Engineer: The surface our binder covers is a stretch of helices and an adjoining loop, largely hydrophobic with charged residues among them, on a ferritin/DPS domain-containing protein from Nitrospirota. The minibinder lays its second and third helices across it.

The target sequence is: MKNKEIIDLLNQDLTGEIEAILIYMRNSFVTSQCKPSRTMEEIAKDEMRHAEKLSEMIVDLGGVPSMLHKELDFGQRGVKGYLKKLVSLEKGAIAMYKDHIEKIPDKKIRKLLTHILHEEEEHLEEFTELLKQM

The starting binder, our first parent sequence, is: SLKEELKKEFKKVVEKNNDANKILSKFLKVFFKVWKELKEKYRKAKNEEEKKEIEEEMDMMIELVEEQLEEVQEKHQ

Predicted structure:
Amino acid sequence: MKNKEIIDLLNQDLTGEIEAILIYMRNSFVTSQCKPSRTMEEIAKDEMRHAEKLSEMIVDLGGVPSMLHKELDFGQRGVKGYLKKLVSLEKGAIAMYKDHIEKIPDKKIRKLLTHILHEEEEHLEEFTELLKQM
Amino acid sequence: SLKEELKKEFKKVVEKNNDANKILSKFLKVFFKVWKELKEKYRKAKNEEEKKEIEEEMDMMIELVEEQLEEVQEKHQ
Repeated sequence: MKNKEIIDLLNQDLTGEIEAILIYMRNSFVTSQCKPSRTMEEIAKDEMRHAEKLSEMIVDLGGVPSMLHKELDFGQRGVKGYLKKLVSLEKGAIAMYKDHIEKIPDKKIRKLLTHILHEEEEHLEEFTELLKQM
Repeated sequence: SLKEELKKEFKKVVEKNNDANKILSKFLKVFFKVWKELKEKYRKAKNEEEKKEIEEEMDMMIELVEEQLEEVQEKHQ
């Protein structure tokens, strides 16, 4: 696999992280219930660390981090709708990281993506547990 | 305003940095800082009208971040 192909996959990951950061922070902002709001904020901080590490890796490979963004979908209004959206985003991220870990042969990159994957799995559990309590 | 503060800080980041990863990282940090300031203002809001105005300010700040990211993307292509 060429560096260009690896960079493309990492930029897909980074685009997803930027999307998550903006959605999680906005939904945290408008959520009045303390525990869901704080959980969204804390998890958004994790996603910021992911974006930083991914962009660093992309530059180290000679690529340019994508600032690409999509039209943001915050989910249905209300904390339950927000949590459902966040669960969906975490499931999508988990699937994407698993696919990229399988495709990328470089052990250093796979180690980074595996660490991120485990954190996304933890995020899914946290949002799912909050949703059950709703 | 917090919107003007965010816009001013984004301009400084772009002027001081040539590396796209540094620009991205600092944009997100600046956004989080301003987000926290706006959240504190929201927590202190006295009525629903004031809360609604602050929520609109948050949505506008999200749009501004998106616009700034698009500008950096175009510059670095």

Analyst: Every structure and binding outcome here is computed, with none measured at the bench.

Engineer: Take phenylalanine in place of Trp35, a binder residue that touches target Met25, Ser28, Phe29 and Glu41 and hydrogen-bonds to the Met25 backbone. Is predicted binding up, down or flat?

Analyst: Flat, so the parent sequence stays. Phenylalanine gives up the hydrogen bond and Ser28 but keeps the other contacts, while binder Lys36 gains a salt bridge to target Glu41. An aromatic ring may supply most of what this site needs.

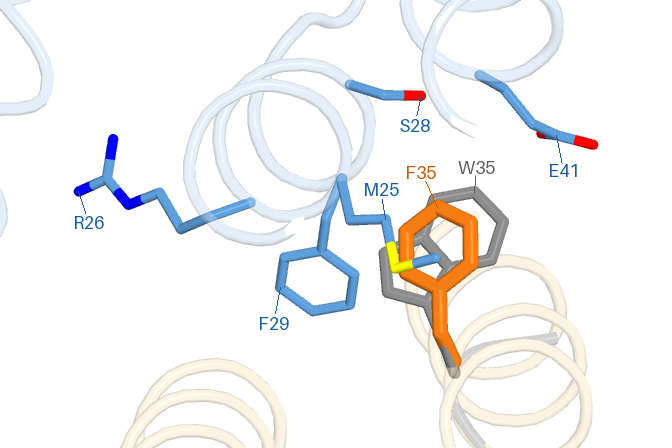
Phenylalanine in place of binder Trp35 near target Met25, Phe29 and Glu41, with the old side chain gray, the new one orange and target residues blue. Each close-up shows one of several predicted models, with close polar atoms joined by dashes; the discussion ignores those that don't recur across predictions.

Engineer: Try alanine in place of Val65, methionine in place of Glu66, phenylalanine in place of Leu69 and leucine in place of Glu70. On the target, Val65 grazes Leu22, Glu66 meets His69 and Leu72, Leu69 meets Met67, and Glu70 brushes His69. True or false: predicted binding changes very little.

Analyst: False; it deteriorates sharply. The binder's new Met66 and Phe69 reach target Leu22 and Ile18 respectively, but its Leu24 loses Ile18 and Met67. The added bulk may displace existing packing, though no single edit can be blamed.

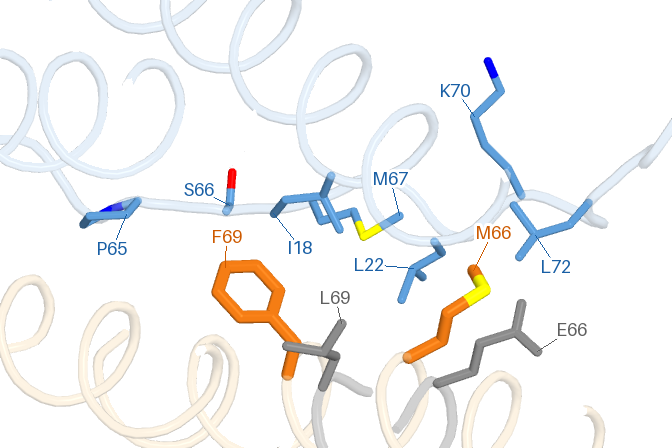
Methionine in place of binder Glu66 and phenylalanine in place of Leu69, near target Ile18, Leu22, Met67 and Leu72.

Engineer: Consider tryptophan in place of both Lys39 and Asp59, arginine in place of Glu66 and asparagine in place of Gln73. Lys39 hydrogen-bonds to the target backbone at Ser28 and Phe29, and Gln73 at Met67. Asp59 pairs with target Arg26, and Glu66 touches His69 and Leu72. Would this variant improve predicted binding?

Analyst: No, a major setback. No reliable bound arrangement emerges, so I can only suspect the cost of disturbing several polar contacts together.

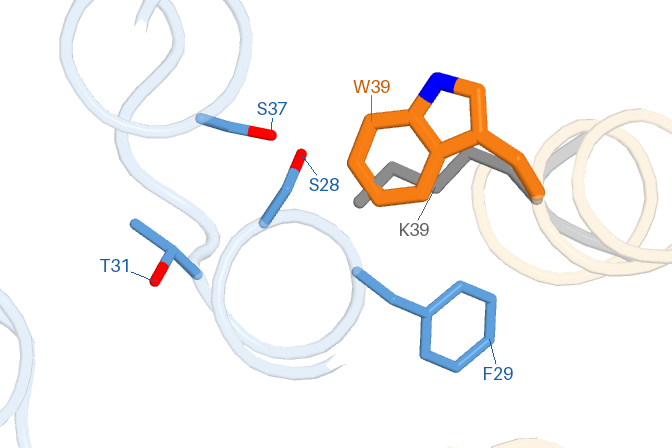
Tryptophan in place of binder Lys39, with target Ser28, Phe29 and Ser37.

Engineer: What about methionine in place of Leu24, tyrosine in place of Ser25, leucine in place of Phe32 and asparagine in place of Tyr42? Leu24 contacts target Leu14, Ile18 and Met67, and Ser25 grazes Glu52. Phe32 spans target Met25, Glu41, Lys45 and Met48, and Tyr42 rests on Phe29. Up, down or flat?

Analyst: Down, in the prediction. Tyr25 settles against target Glu52, but Met24 loses Leu14, Leu32 keeps only Met25, and Asn42 hardly reaches Phe29. Thinner packing overall is a plausible cause.

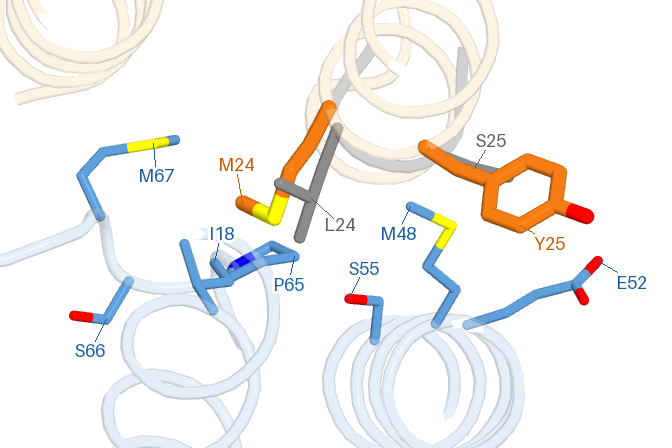
Methionine in place of binder Leu24 and tyrosine in place of Ser25, near target Ile18, Glu52 and Met67.

Engineer: Now tyrosine in place of each of Ala20, Asp59 and His76, with aspartate in place of Val72. Their target partners are Pro65 for Ala20, Arg26 for Asp59, Met67 for Val72 and, faintly, Val64 for His76. True or false: predicted binding hardly moves.

Analyst: False; it falls steeply. Tyr59 hydrogen-bonds to target Arg26 and reaches Phe74, but the salt bridge is gone, and Asp72 finds no stable partner. Losing a charge pair and putting a charge beside hydrophobic Met67 could both hurt.

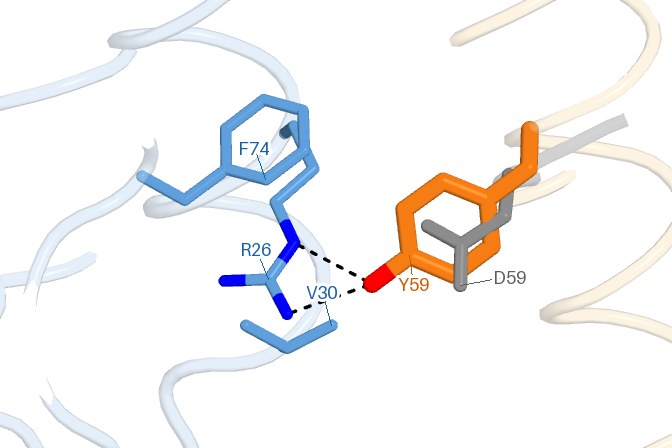
Tyrosine in place of binder Asp59, with target Arg26, Val30 and Phe74.

Engineer: Suppose we put phenylalanine in place of Leu28, which touches target Ile21. Would that improve our predicted hit?

Analyst: Yes, an improvement, and this variant becomes the parent sequence. The ring keeps target Ile21 and adds Ile18 and Met48. It appears to fill a hydrophobic space between target helices that leucine only partly occupies.

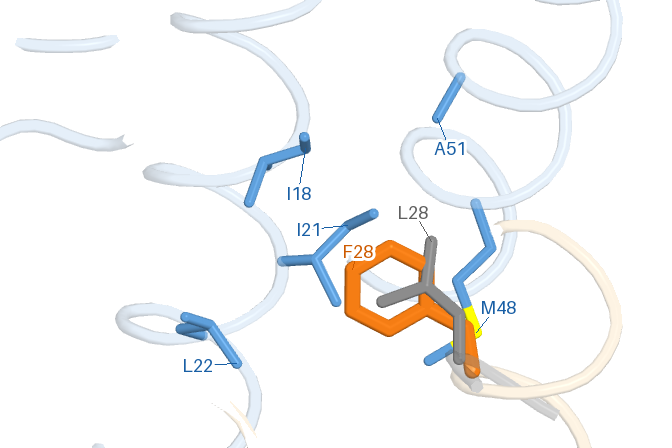
Phenylalanine in place of binder Leu28, among target Ile18, Ile21 and Met48.

Engineer: Next are alanine in place of Trp35, methionine in place of Leu69, histidine in place of Gln73 and phenylalanine in place of His76. Trp35 covers the patch around target Met25 and Phe29, Leu69 touches Met67, Gln73 meets Met67 and Leu68, and His76 grazes Val64. Which way does predicted binding go?

Analyst: Far down. Phe76 gains firmer contact with target Val64, but Ala35 scarcely reaches Met25 or Phe29, and His73 lacks the backbone hydrogen bond to Met67. Removing the large ring at binder position 35 is a likely contributor, though it is not isolated.

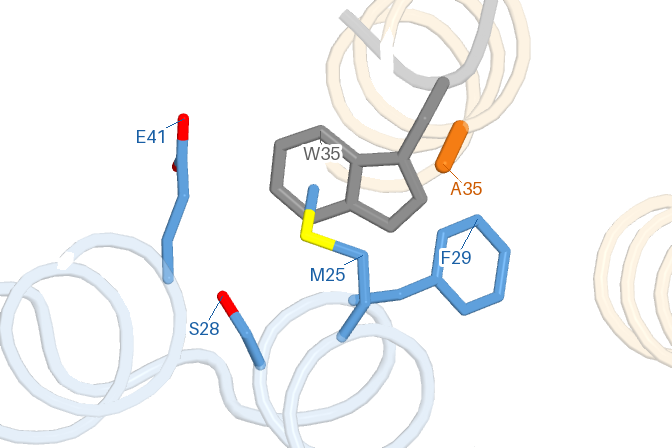
Alanine in place of binder Trp35, with target Met25, Ser28, Phe29 and Glu41.

Engineer: Take valine in place of Ile54, which leans on target Phe29. True or false: predicted binding barely changes.

Analyst: False; it deteriorates. Valine still touches Phe29, so the contacts don't explain it. Being a carbon shorter, it may fit less snugly.

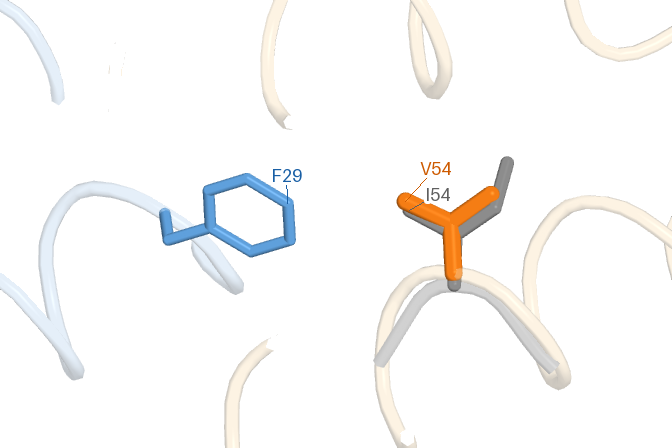
Valine in place of binder Ile54, beside target Phe29.

Engineer: Try aspartate in place of Phe28, glycine in place of Phe32, tyrosine in place of Glu55 and threonine in place of Val72. The two rings cover target Ile18, Ile21, Met25 and Met48, while Glu55 touches Val30 and Val72 touches Met67. Is this a predicted step up from the parent sequence?

Analyst: No, a severe setback, with no dependable model of the complex. Aspartate suits a hydrophobic site poorly, and glycine removes packing and tends to destabilize helices, so either could contribute.

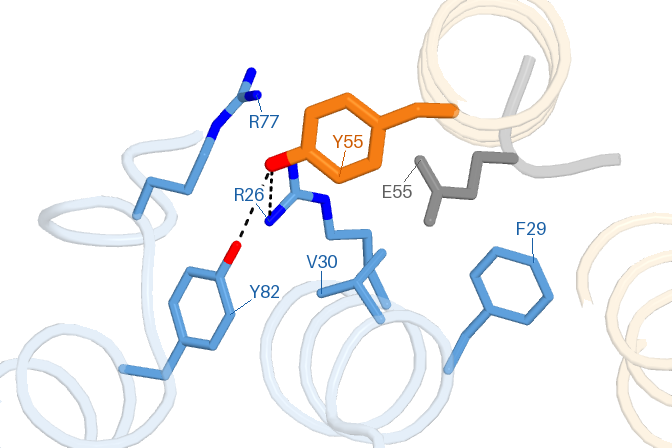
Tyrosine in place of binder Glu55, with target Arg26, Phe29 and Val30.

Engineer: How about just isoleucine in place of Phe32, whose ring meets target Met25, Glu41, Lys45 and Met48? Up, down or flat?

Analyst: Predicted binding goes down. Isoleucine retains only Met48, and binder Leu24 and Phe28 both slip off target Ile18. The ring's reach seems to help seat the helix in a way that hydrophobicity alone cannot.

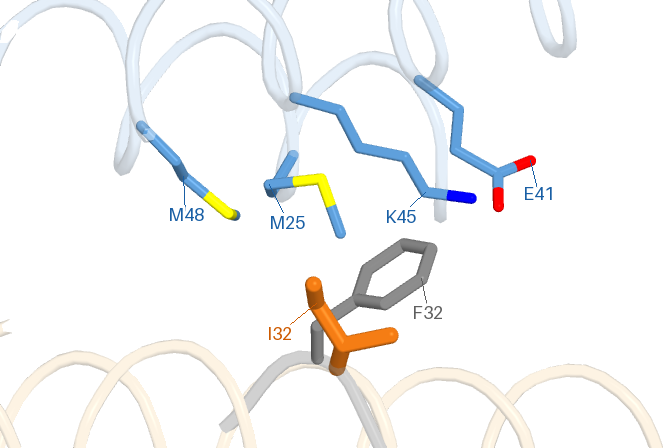
Isoleucine in place of binder Phe32, with target Met25, Glu41, Lys45 and Met48.

Engineer: Consider arginine in place of Lys39, which lies against target Phe29 and hydrogen-bonds to the backbone there and at Ser28. True or false: the predicted effect is minimal.

Analyst: True, and we keep the parent sequence. Arginine stays against Phe29 and trades those hydrogen bonds for a salt bridge with target Glu41. The exchange apparently evens out.

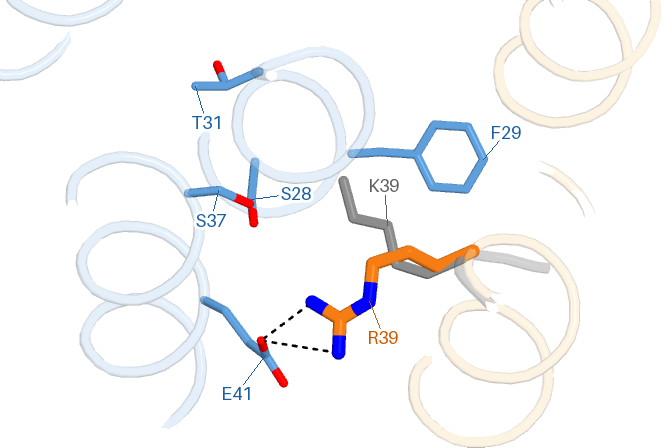
Arginine in place of binder Lys39, near target Ser28, Phe29 and Glu41.

Engineer: Now histidine in place of Gln73 by itself. The glutamine touches target Met67 and Leu68 and hydrogen-bonds to the Met67 backbone. Would the swap improve predicted binding?

Analyst: No, it's a lateral change, and we leave it aside. Histidine preserves those interactions and adds target Ser66, while binder Glu66 loses a hydrogen bond to target His69. Either side chain seems able to serve this loop.

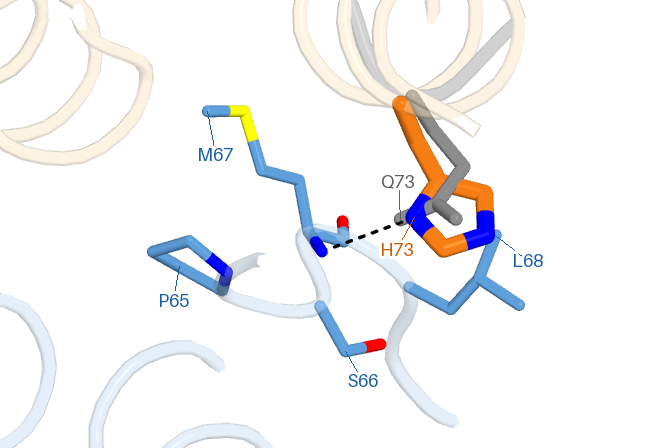
Histidine in place of binder Gln73, along target Ser66, Met67 and Leu68.

Engineer: Take threonine in place of Ser25, glutamine in place of Phe28, leucine in place of Phe32 and arginine in place of Asp59. Ser25 touches target Glu52, the rings cover the patch around Ile21 and Met48, and Asp59 pairs with Arg26. Up, down or flat?

Analyst: Sharply down, as modelled. Gln28 hydrogen-bonds to target Glu52 and the Met48 backbone but abandons Ile18 and Ile21. Leu32 holds only Met48, and Arg59, now sharing target Arg26's charge, has no lasting contact. The new hydrogen bonds apparently cannot repay those losses.

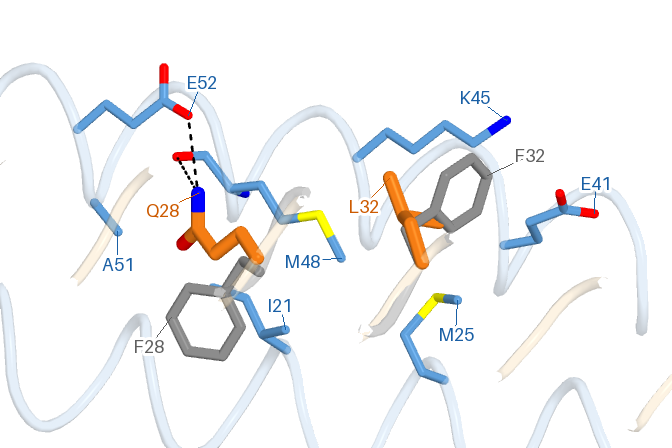
Glutamine in place of binder Phe28 and leucine in place of Phe32, near target Ile21, Met25, Met48 and Glu52.

Engineer: What of isoleucine in place of Phe28, which touches target Ile18, Ile21 and Met48? True or false: predicted binding stays about level.

Analyst: False; it deteriorates badly. Isoleucine keeps Ile21 and Met48 but misses Ile18, and binder Phe32 loses target Glu41. Like leucine, it probably lacks the breadth to span this site, and its branching near the backbone may fit worse still.

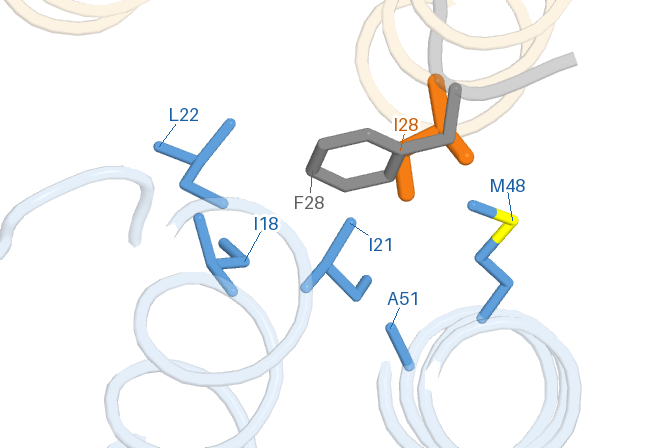
Isoleucine in place of binder Phe28, among target Ile18, Ile21 and Met48.

Engineer: Try lysine in place of Tyr42, aspartate in place of Glu55, histidine in place of Gln73 and phenylalanine in place of His76. In order, the old residues touch target Phe29, Val30, the Met67 and Leu68 pair, and, lightly, Val64. Would this variant improve our predicted hit?

Analyst: Yes, an improvement, and all four edits enter the parent sequence. Lys42 lies against target Phe29 and hydrogen-bonds to its backbone, while binder Lys39 moves its bond from there to target Ser37. His73 adds Ser66, and Asp55 and Phe76 keep their predecessors' contacts. The rearranged hydrogen bonds may help, but we cannot credit one edit, and His73 alone makes little difference.

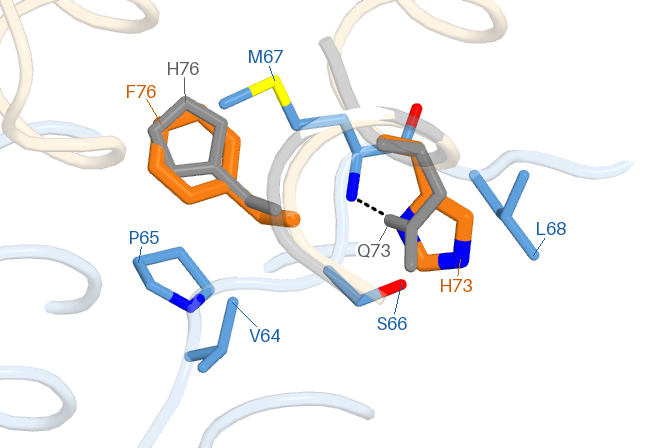
Histidine in place of binder Gln73 and phenylalanine in place of His76, beside target Val64, Ser66, Met67 and Leu68.

Engineer: Now leucine in place of both Phe28 and Phe32, alanine in place of Asp59 and arginine in place of Leu69. The rings cover target Ile18, Ile21, Met25 and Met48, Asp59 pairs with Arg26, and Leu69 touches Met67. Is predicted binding up, down or flat?

Analyst: Down, by a wide margin. Arg69 reaches target Ile18 and hydrogen-bonds to the Met67 backbone, but Leu28 keeps only Ile21, Leu32 makes glancing contact, and the salt bridge disappears. Those losses likely outweigh the gain.

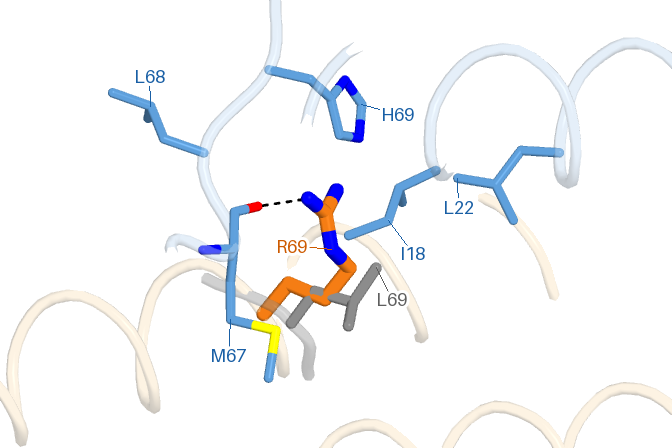
Arginine in place of binder Leu69, near target Ile18, Met67 and Leu68.

Engineer: Consider tyrosine in place of Phe28, glutamate in place of Asp55, methionine in place of Ile62 and asparagine in place of Val65. Phe28 sits among target Ile18, Ile21 and Met48, and the others touch Val30, Arg26 and Leu22 respectively. True or false: predicted binding changes little.

Analyst: False; it deteriorates greatly, and the binder's placement is too uncertain to read contacts. Burying tyrosine's hydroxyl, or setting asparagine against target Leu22, might be costly.

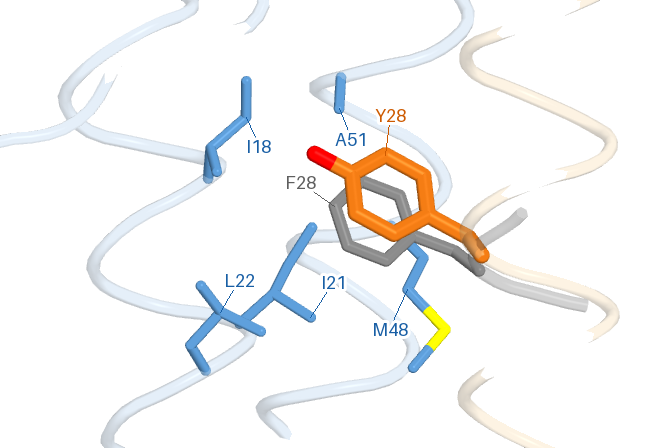
Tyrosine in place of binder Phe28, with target Ile18, Ile21 and Met48.

Engineer: Take methionine in place of Leu24, isoleucine in place of both Phe28 and Glu66, and arginine in place of Lys42. Leu24 touches target Leu14, Ile18 and Met67, and Phe28 touches Ile18, Ile21 and Met48. Glu66 meets target His69 and Leu72, and Lys42 bonds to the Phe29 backbone. Would predicted binding benefit?

Analyst: No, a setback. Ile66 picks up target Leu22, but Met24 loses Met67, Ile28 misses Ile18, and Arg42 lacks the backbone bond. Ile28 is a reasonable suspect, given its result alone.

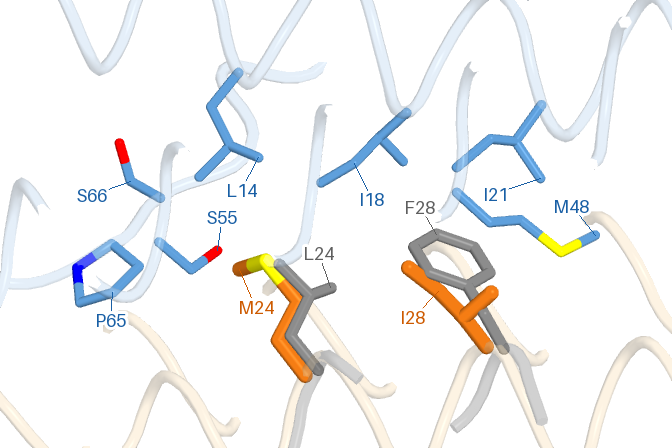
Methionine in place of binder Leu24 and isoleucine in place of Phe28, near target Leu14, Ile18, Ile21 and Met48.

Engineer: And phenylalanine in place of Leu38, which rests against target Phe29: up, down or flat?

Analyst: Flat in the prediction, so the parent sequence stands. The ring touches Phe29 and finds no new partner, which suggests leucine already does that job.

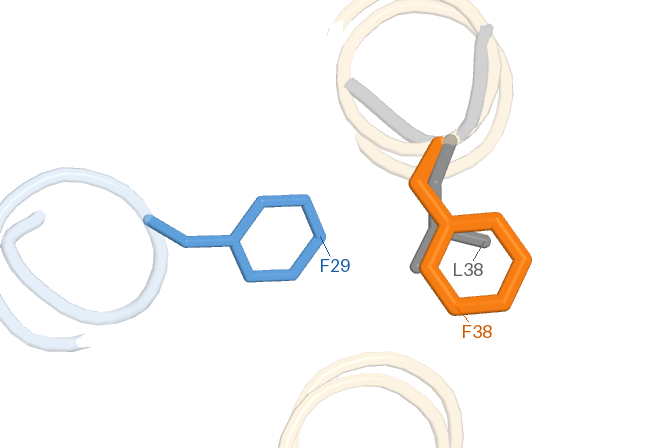
Phenylalanine in place of binder Leu38, beside target Phe29.

Engineer: Which design comes out best overall?

Analyst: The one carrying Phe28, Lys42, Asp55, His73 and Phe76. It has a confidently modelled interface and is predicted to bind far better than the start.

Its sequence is: SLKEELKKEFKKVVEKNNDANKILSKFFKVFFKVWKELKEKKRKAKNEEEKKEIDEEMDMMIELVEEQLEEVHEKFQ

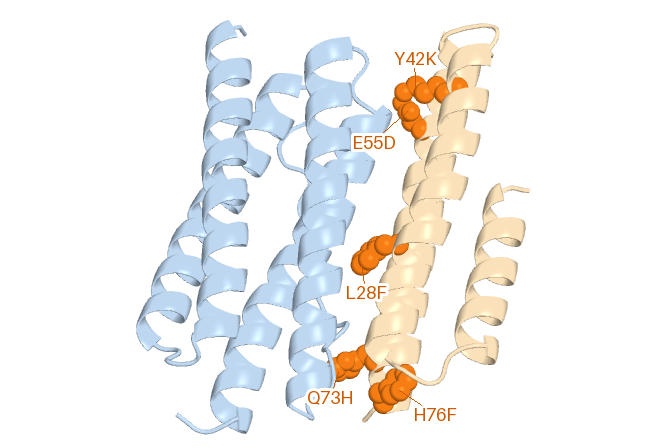
The whole final complex, with the target pale blue, the binder pale orange and the side chains that differ from the start as orange spheres.

Engineer: So what does this target want from a binder?

Analyst: The predictions favor aromatic rings along the binder's second helix: phenylalanine at 28 against target Ile18, Ile21 and Met48, phenylalanine at 32 across Met25 and Met48, and tryptophan or phenylalanine at 35 beside Met25 and Phe29. Around target Phe29, they favor isoleucine over valine at binder position 54, and accept leucine or phenylalanine at 38 and lysine or arginine at 39. Glutamine or histidine at 73 can bond to the target's Met67 backbone.

With less certainty, because the evidence comes from combined edits, they favor keeping binder Asp59 opposite target Arg26, hydrophobic Leu24, Leu69 and Val72 around target Met67, and Lys42 with its accompanying edits. They disfavor trading the rings at 28 and 32 for aliphatic or polar side chains, even when new contacts appear elsewhere.